A phenylalanine in a loop near the end of the target chain reaches into the binder, meeting both CDR1 and CDR3. The target is a putative pterin-4-alpha-carbinolamine dehydratase from Gordoniaceae, and the binder is a 118-residue nanobody. All structures and outcomes here are computed predictions, not laboratory measurements.

Target sequence: MAPSPRKPVTAADASTRLSDPWRVIGNSVRAGYNTQSMARGVRFLHRIAQEAEIADHHPDIDLRYGTIHLTISTHSSHRITEADVGLANLIAQIARELELEPLSIPETRFDVAIDALDIDRIRPFWLAVLGYTQLDGEARELAAADLVDPAGRLPAIWFQQMDSERSQRNRIHIDLWIPHDEVDARLQAARDAGGTLVSDEFAPSWWVLADAEGNEVCLCTWQERADKGFIGA

Starting nanobody: EVQLLESGGGEVQPGGSLRLSCAASGFTLSYFTMHWYRQAPGKQREWVSTITQSGITIYAESVKGRFTISRDNAKNTLYLQMSSLRAEDTAVYYCARIQASSHGAIVWGQGTLVTVKP

Computed backbone of the complex, before any changes:
């Protein structure tokens, strides 16, 4: 019997098995292609749709003039699965047959973190303002997200527990998930633009950077998270 | 202030057992993912085990099946039950609270020495 399409695969295994330009981004796999025209983009999308229906597994597709961006994930498990890797590689094959070039810009995922002393007290406000839905239990931890856009379009929110009041006002930071092979370029660009490396203690899983005024961003990759005791990705 | 204090280390024969404790003060332990790490002489600190906020436990391959992480929320204490100990388990063991932001500073305990006699 063939392996279950929903069988989880590790981020490291997925990263090894994915065809270029596909990359592991959090609990998903992503790629972008230059289609040069809307019409070529539609032809690619048509081929993708045919295979997605056969596989009973479907990408999220952002079709634009001259480009297409693809995300494949398994929402039911919040883990990368055999179906995700299989469909990504099939799409990569279709792209080669259609002579589509990968985009030179890396695919990324942008999430927002909110530090809180009493998460339960502030969660209803963010749910109400954003119109998001809440993840709970294991799903929250695997997705690294507390609140998600039910339309799947806007960044997720996660809450980081604080232990005490602090004088600094900044309670919000960005998590930017990037391809593992873009890190050195991104770190250098940040430093060249006046940024500070606040911490690399848990590299290559993440780096903490700050601008000149102390506003922070975490650069995040899939690398070594299982080796450091973090579930998911 | 926020502190982690390990205890329960000592000398043991191969195949023996020890239970390590990590008492947390200044924060509620159950609100955080908690870890055990260890550092053998001349080696880098390495991850051993994790218990998540929701209670999911995970283990490094080298200790899986031999070590059990747990916590007692009423006592605000993290535990590591070690069994079938081997010479390569000799290390200083640390508990840790690790968060992905400078505002959630990393908290390490002072460590407790476990020695498995050859």
């Amino acid at each position: 019997m063939a392996p279950s399409p929903r069988k989880p695969v590790t981020a490291a295994d997925a990263s090894t098995r994915l065809s270029d330009p596909w990359r592991v981004i959090g609990n998903s796999v992503r790629a972008g292609y230059n289609t040069q025209s809307m019409a070529r983009g539609v032809r690619f999308l048509h081929r993708i749709a045919q295979e997605a229906e056969i596989a009973d597994h479907h990408p999220d597709i952002d079709l634009r003039y001259g480009t297409i961006h693809l995300t494949i994930s398994t929402h039911s498990s919040h883990r990368i699965t055999e179906a995700d890797v299989g469909l990504a590689n099939l799409i990569a094959q279709i792209a080669r047959e259609l002579e589509l070039e990968p985009l030179s810009i890396p695919e990324t995922r942008f999430d927002v973190a909110i530090d809180a002393l009493d998460i339960d007290r502030i969660r209803p406000f963010w749910l109400a303002v954003l119109g998001y839905t809440q993840l709970d239990g294991e799903a929250r931890e695997l997705a690294a997200a507390d609140l998600v856009d039910p339309a799947g379009r806007l960044p997720a929110i996660w809450f980081q527990q604080m232990d005490s009041e602090r004088s600094q006002r900044n309670r919000i930071h960005i998590d930017l998930w990037i391809p593992h092979d873009e890190v050195d370029a991104r770190l250098q660009a940040a430093r060249d633009a006046g940024g500070t490396l606040v911490s690399d203690e848990f590299a290559p899983s993440w780096w903490v950077l700050a601008d000149a005024e102390g506003n922070e961003v975490c650069l995040c990759t899939w690398q070594e998270r299982a080796d450091k005791g973090f579930i998911g990705a | 202030e926020v502190q982690l204090l390990e205890s329960g280390g000592g000398e043991v024969q191969p195949g023996g057992s020890l239970r390590l404790s990590c008492a947390a003060s200044g924060f509620t332990l159950s609100y955080f993912t908690m870890h055990w790490y260890r550092q053998a002489p001349g080696k880098q600190r390495e991850w051993v085990s994790t218990i998540t906020q929701s209670g999911i436990t995970i283990y490094a391959e080298s200790v899986k099946g031999r070590f059990t992480i747990s916590r007692d929320n009423a006592k605000n204490t993290l535990y590591l039950q070690m069994s079938s100990l081997r010479a390569e388990d000799t290390a200083v063991y640390y508990c840790a609270r690790i968060q992905a932001s400078s505002h959630g500073a990393i908290v390490w305990g002072q460590g407790t020495l476990v020695t498995v006699k050859p």

Numbering is sequential along each chain and follows no antibody scheme. Each mutant is made from the running best, initially the starting nanobody.

## Mutant 1: positions 27 and 54

The mutant with lysine in place of Phe27 and histidine in place of Ser54, set against the running best, is a weaker predicted binder. In CDR1, Phe27 only grazes target Asp163, while Ser54 in CDR2 hydrogen-bonds to target Glu141 through both backbone and side chain. The mutant cannot be placed reliably on the target. Losing the serine hydroxyl may matter, but so may disturbing CDR1.

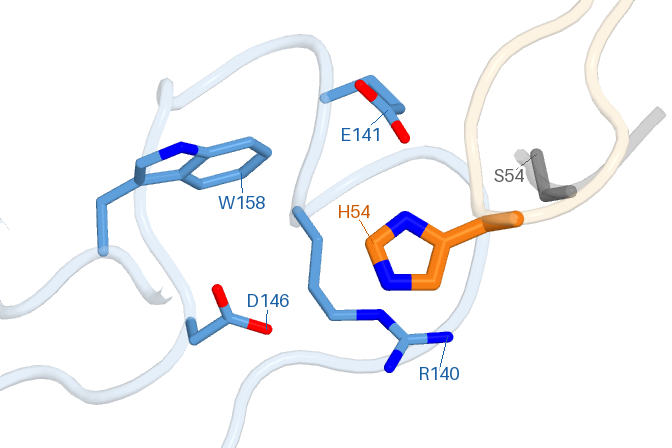
Histidine (orange) in place of binder Ser54 (gray), with target Arg140, Glu141, Asp146 and Trp158 in blue. In every panel, a dashed line is a polar contact in that particular model; only those that persist from model to model count as bonds in the text.

## Mutant 2: positions 56 and 98

With valine in place of Ile56 and threonine in place of Ile98, modelled binding is weaker than in the running best. Ile56 in CDR2 rests against target Glu138 and Ile231, and Ile98 in CDR3 against target Phe202, Trp206 and Phe230. No dependable structure emerges. Both substitutions remove nonpolar surface, a plausible cost, though their effects cannot be separated.

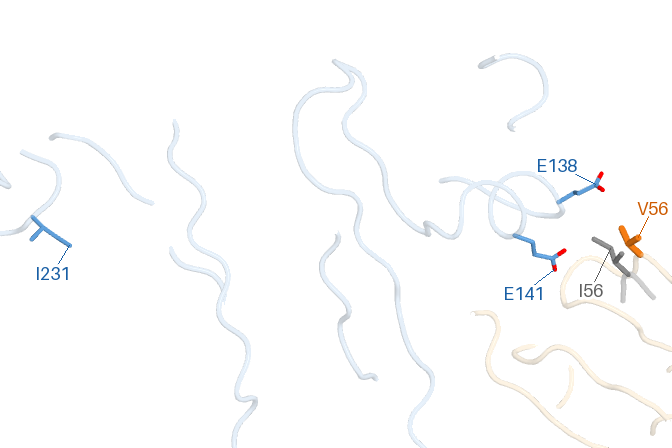
Valine in place of binder Ile56, with target Glu138, Glu141 and Ile231.

## Mutant 3: position 32

If valine in place of Phe32 is tested, it is expected to come out behind the running best. This CDR1 ring lies against target Gln161. The mutant's placement is uncertain, but a short, branched side chain probably cannot cover the glutamine as a flat ring does.

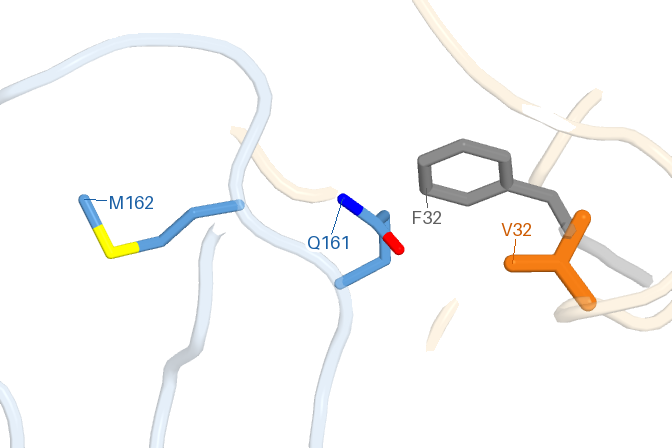
Valine in place of binder Phe32, with target Gln161 and Met162.

## Mutant 4: position 32

As for threonine in place of Phe32, the nanobody is predicted to bind worse. Again its position on the target is unresolved. Threonine resembles valine in shape, and its hydroxyl apparently does not make up for the ring's contact with target Gln161.

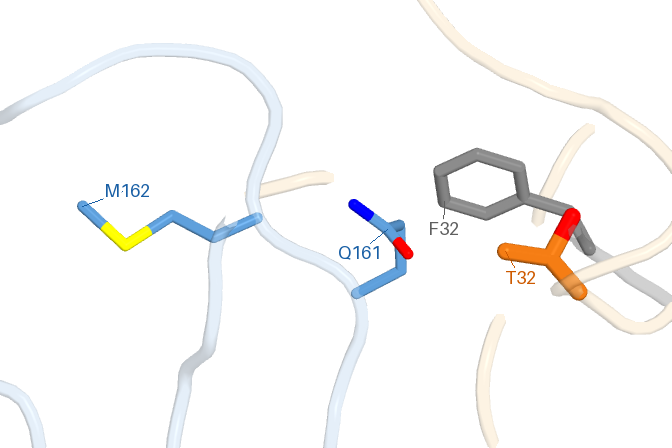
Threonine in place of binder Phe32, with target Gln161 and Met162.

## Mutant 5: positions 32 and 104

For proline in place of Phe32 and alanine in place of Gly104, we'd expect weaker binding than the running best's. Gly104 in CDR3 has no consistent target contact, and the mutant yields no trustworthy complex. Losing the ring beside target Gln161 fits all three substitutions at position 32, although here either change could also restrict the backbone.

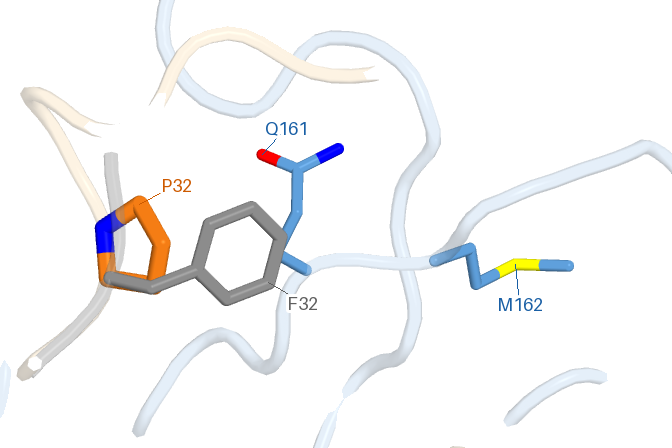
Proline in place of binder Phe32, with target Gln161 and Met162.

## Mutant 6: position 52

With the running best as the baseline, glycine in place of Thr52 raises predicted affinity. The CDR2 threonine touches and hydrogen-bonds to target Glu141, whereas glycine only brushes that residue and target Ile231.

Elsewhere, framework Tyr37 gains a hydrogen bond to the backbone of target Lys228, binder Ser54 settles against target Glu141, and binder Thr50 shifts its packing from target Gly229 to Ile231. Removing the side chain may let its neighbours seat better. Gly52 is carried forward.

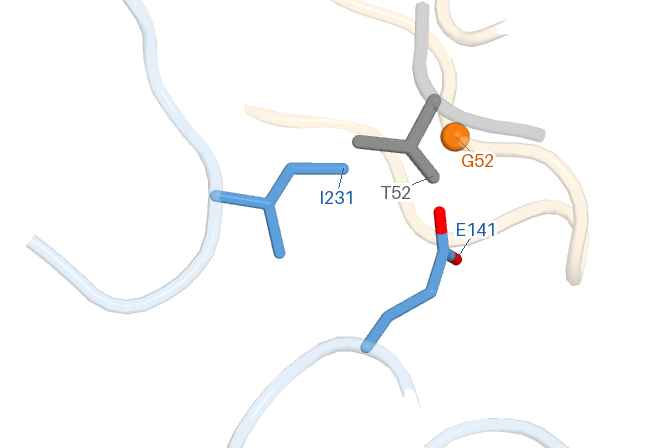
Glycine in place of binder Thr52, with target Glu141 and Ile231.

## Mutant 7: positions 100 and 103

The mutant with arginine in place of Ala100 and isoleucine in place of His103 is predicted to bind about as well as the running best. In CDR3, Arg100 adds a salt bridge to target Asp175 and contact with target Trp158, but loses a backbone hydrogen bond to target Trp206 and approaches the target's like-charged Arg225. Binder Ile103 gives up histidine's hydrogen bonds to target Gln168 and Glu216. Gains and losses may cancel, and neither substitution is kept.

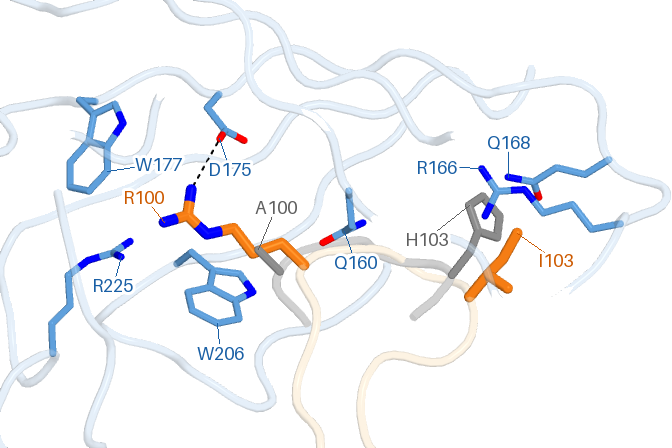
Arginine in place of binder Ala100 and isoleucine in place of His103, with target residues including Arg166, Asp175, Trp206 and Arg225.

## Mutant 8: positions 50 and 53

With leucine in place of Thr50 and valine in place of Gln53, computed binding is weaker than in the running best. Both CDR2 side chains lose a hydrogen bond, Thr50 to the backbone of target Gly229 and Gln53 to target Arg140. Leucine lies against target Gly229 and Ile231, but binder Ile58 and Ile56 lose their respective contacts with those residues. Added nonpolar bulk seems a poor trade, though neither substitution is tested alone.

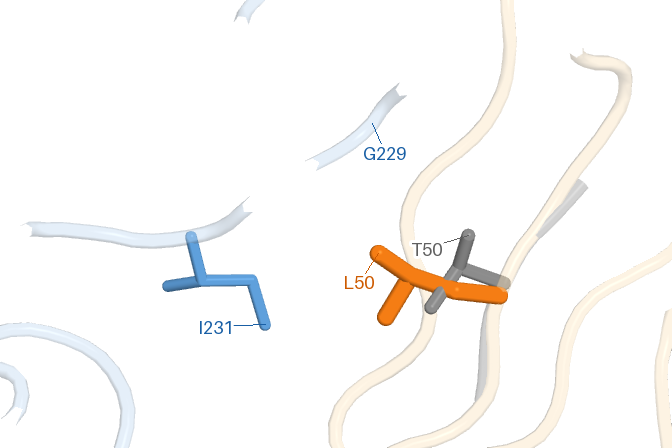
Leucine in place of binder Thr50, with target Gly229 and Ile231.

## Mutant 9: positions 97 and 100

If aspartate in place of Arg97 is tested with tryptophan in place of Ala100, the pair is expected to fall far behind the running best. In CDR3, Arg97 forms a salt bridge with target Asp163, and the Ala100 backbone hydrogen-bonds to target Gln160 and Trp206. The mutant has no reliable bound structure. Charge reversal probably turns attraction into repulsion, and the rigid tryptophan may crowd a spot that accommodates flexible arginine.

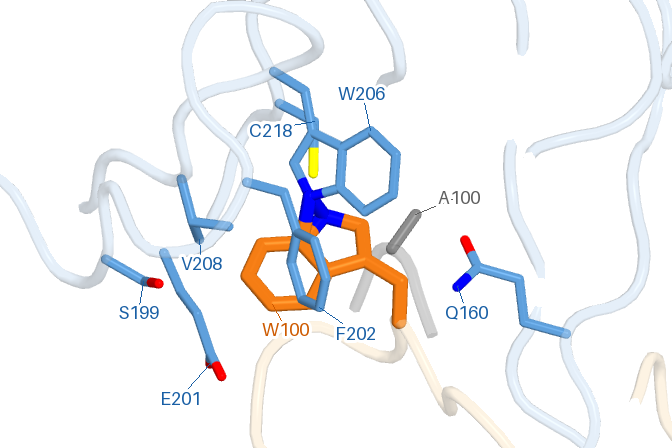
Tryptophan in place of binder Ala100, with target residues including Gln160, Phe202 and Trp206.

## Mutant 10: position 56

As for arginine in place of Ile56, the nanobody ends up binding worse in the prediction. Isoleucine nestles among target Glu138, Leu142 and Ile231. Arginine trades this packing for a salt bridge with target Glu138 and sits near the positive charge of target Arg79. Binder Tyr31 and Ser54 also lose packing contacts. The new charge pair apparently cannot repay the lost nonpolar fit.

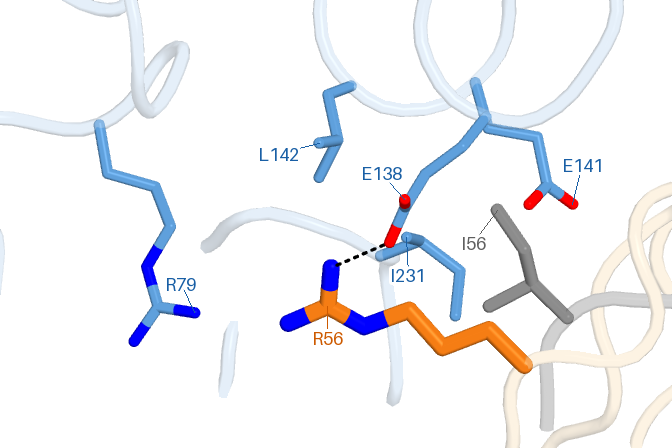
Arginine in place of binder Ile56, with target Arg79, Glu138, Glu141, Leu142 and Ile231.

## Mutant 11: position 56

For glycine in place of Ile56, we'd expect binding to be weaker than the running best's. Glycine scarcely reaches target Ile231, and binder Ser54 loses its packing and backbone hydrogen bond with target Glu141, although binder Thr50 and Gln99 gain contacts. Together with the valine and arginine mutants, this suggests that isoleucine's nonpolar bulk helps anchor CDR2.

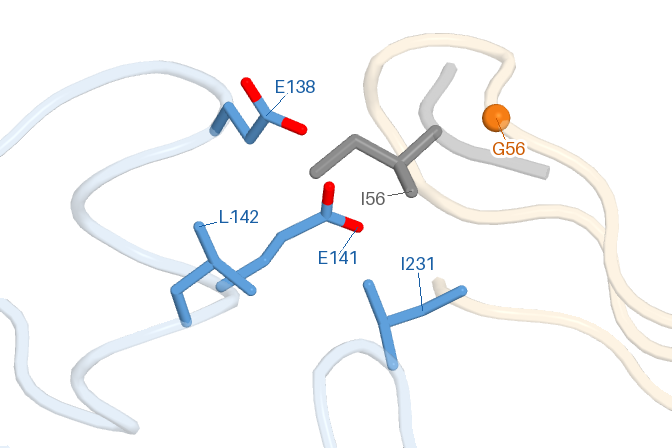
Glycine in place of binder Ile56, with target Glu138, Glu141, Leu142 and Ile231.

## Mutant 12: position 102

Relative to the running best, proline in place of Ser102 raises modelled affinity. Serine's hydrogen bond to target Glu216 gives way to proline packing against target Arg166 and Gln168, and binder Ile98 gains contact with target Trp206. The ring may both supply contact surface and hold CDR3 in a suitable shape. Pro102 joins Gly52 in the running best.

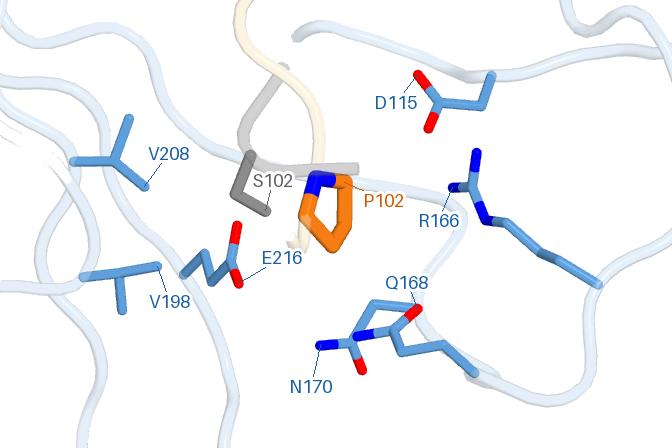
Proline in place of binder Ser102, with target residues including Arg166, Gln168 and Glu216.

## Mutant 13: position 101

The mutant with tyrosine in place of Ser101, set against the running best, is a much weaker predicted binder. The CDR3 serine only skims target Gln160 and Glu216. Tyrosine presses against target Asp115, His173 and Glu216, and its backbone hydrogen-bonds to target Gln160. These added contacts do not explain the drop. One possibility is that the ring shields acidic groups from water without adequately replacing their hydrogen bonds.

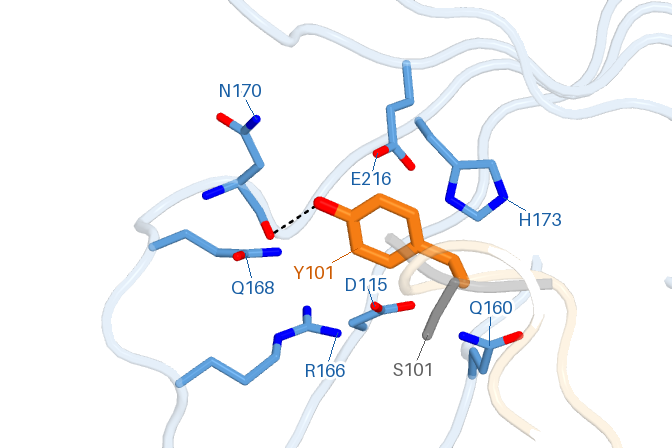
Tyrosine in place of binder Ser101, with target residues including Asp115, Gln160, His173 and Glu216.

## Mutant 14: positions 54 and 106

With methionine in place of Ser54 and threonine in place of Ile106, predicted binding is stronger than in the running best. In CDR2, Met54 loses serine's side-chain hydrogen bond to target Glu141 but keeps the backbone one, and lies along target Gly137 and Glu141. In CDR3, Thr106 touches target Phe202, as isoleucine does. Binder Ile56 and His103 gain packing against target Glu141 and Glu216, respectively. A closer overall fit may be responsible, but neither substitution can be credited alone. Both are kept.

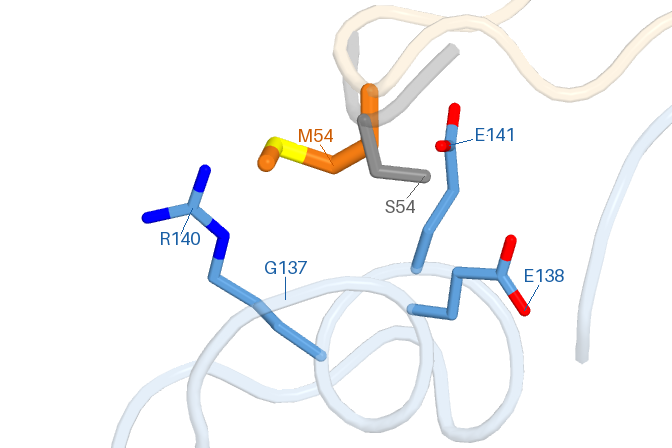
Methionine in place of binder Ser54, with target Gly137, Glu138, Arg140 and Glu141.

## What the target favors

The overall best is mutant 14, which carries Gly52, Met54, Pro102 and Thr106 and is predicted to bind far better than the starting nanobody.

Final sequence: EVQLLESGGGEVQPGGSLRLSCAASGFTLSYFTMHWYRQAPGKQREWVSTIGQMGITIYAESVKGRFTISRDNAKNTLYLQMSSLRAEDTAVYYCARIQASPHGATVWGQGTLVTVKP

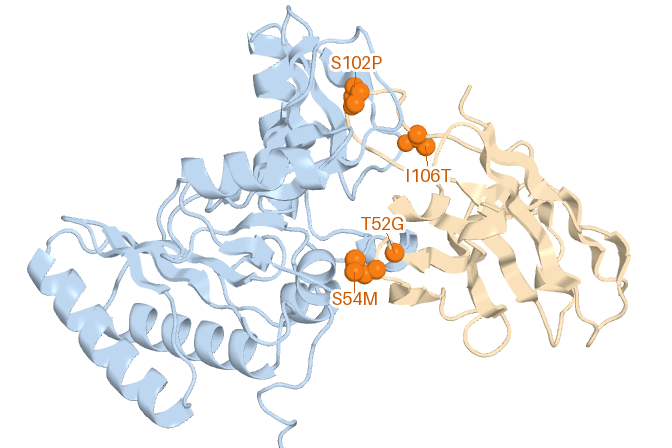
The final complex, with the target pale blue, the binder pale orange and side chains that differ from the start as orange spheres.

The predictions favor a binder with an aromatic ring at position 32 against target Gln161, and isoleucine at 56 against target Leu142 and Ile231. Paired substitutions give less direct support for a hydroxyl at 50 beside the backbone of target Gly229, a positive charge at 97 facing target Asp163, and a nonpolar side chain at 98 among target Phe202, Trp206 and Phe230. Framework Tyr37, Trp47 and Trp108 also contact the target but are not varied.

Around these anchors, the predictions favor glycine at binder position 52, a small residue at 101, proline at 102, and methionine at 54 together with threonine at 106. They disfavor shrinking 32, stripping or charging 56, placing tyrosine at 101, and combining an acid at 97 with tryptophan at 100.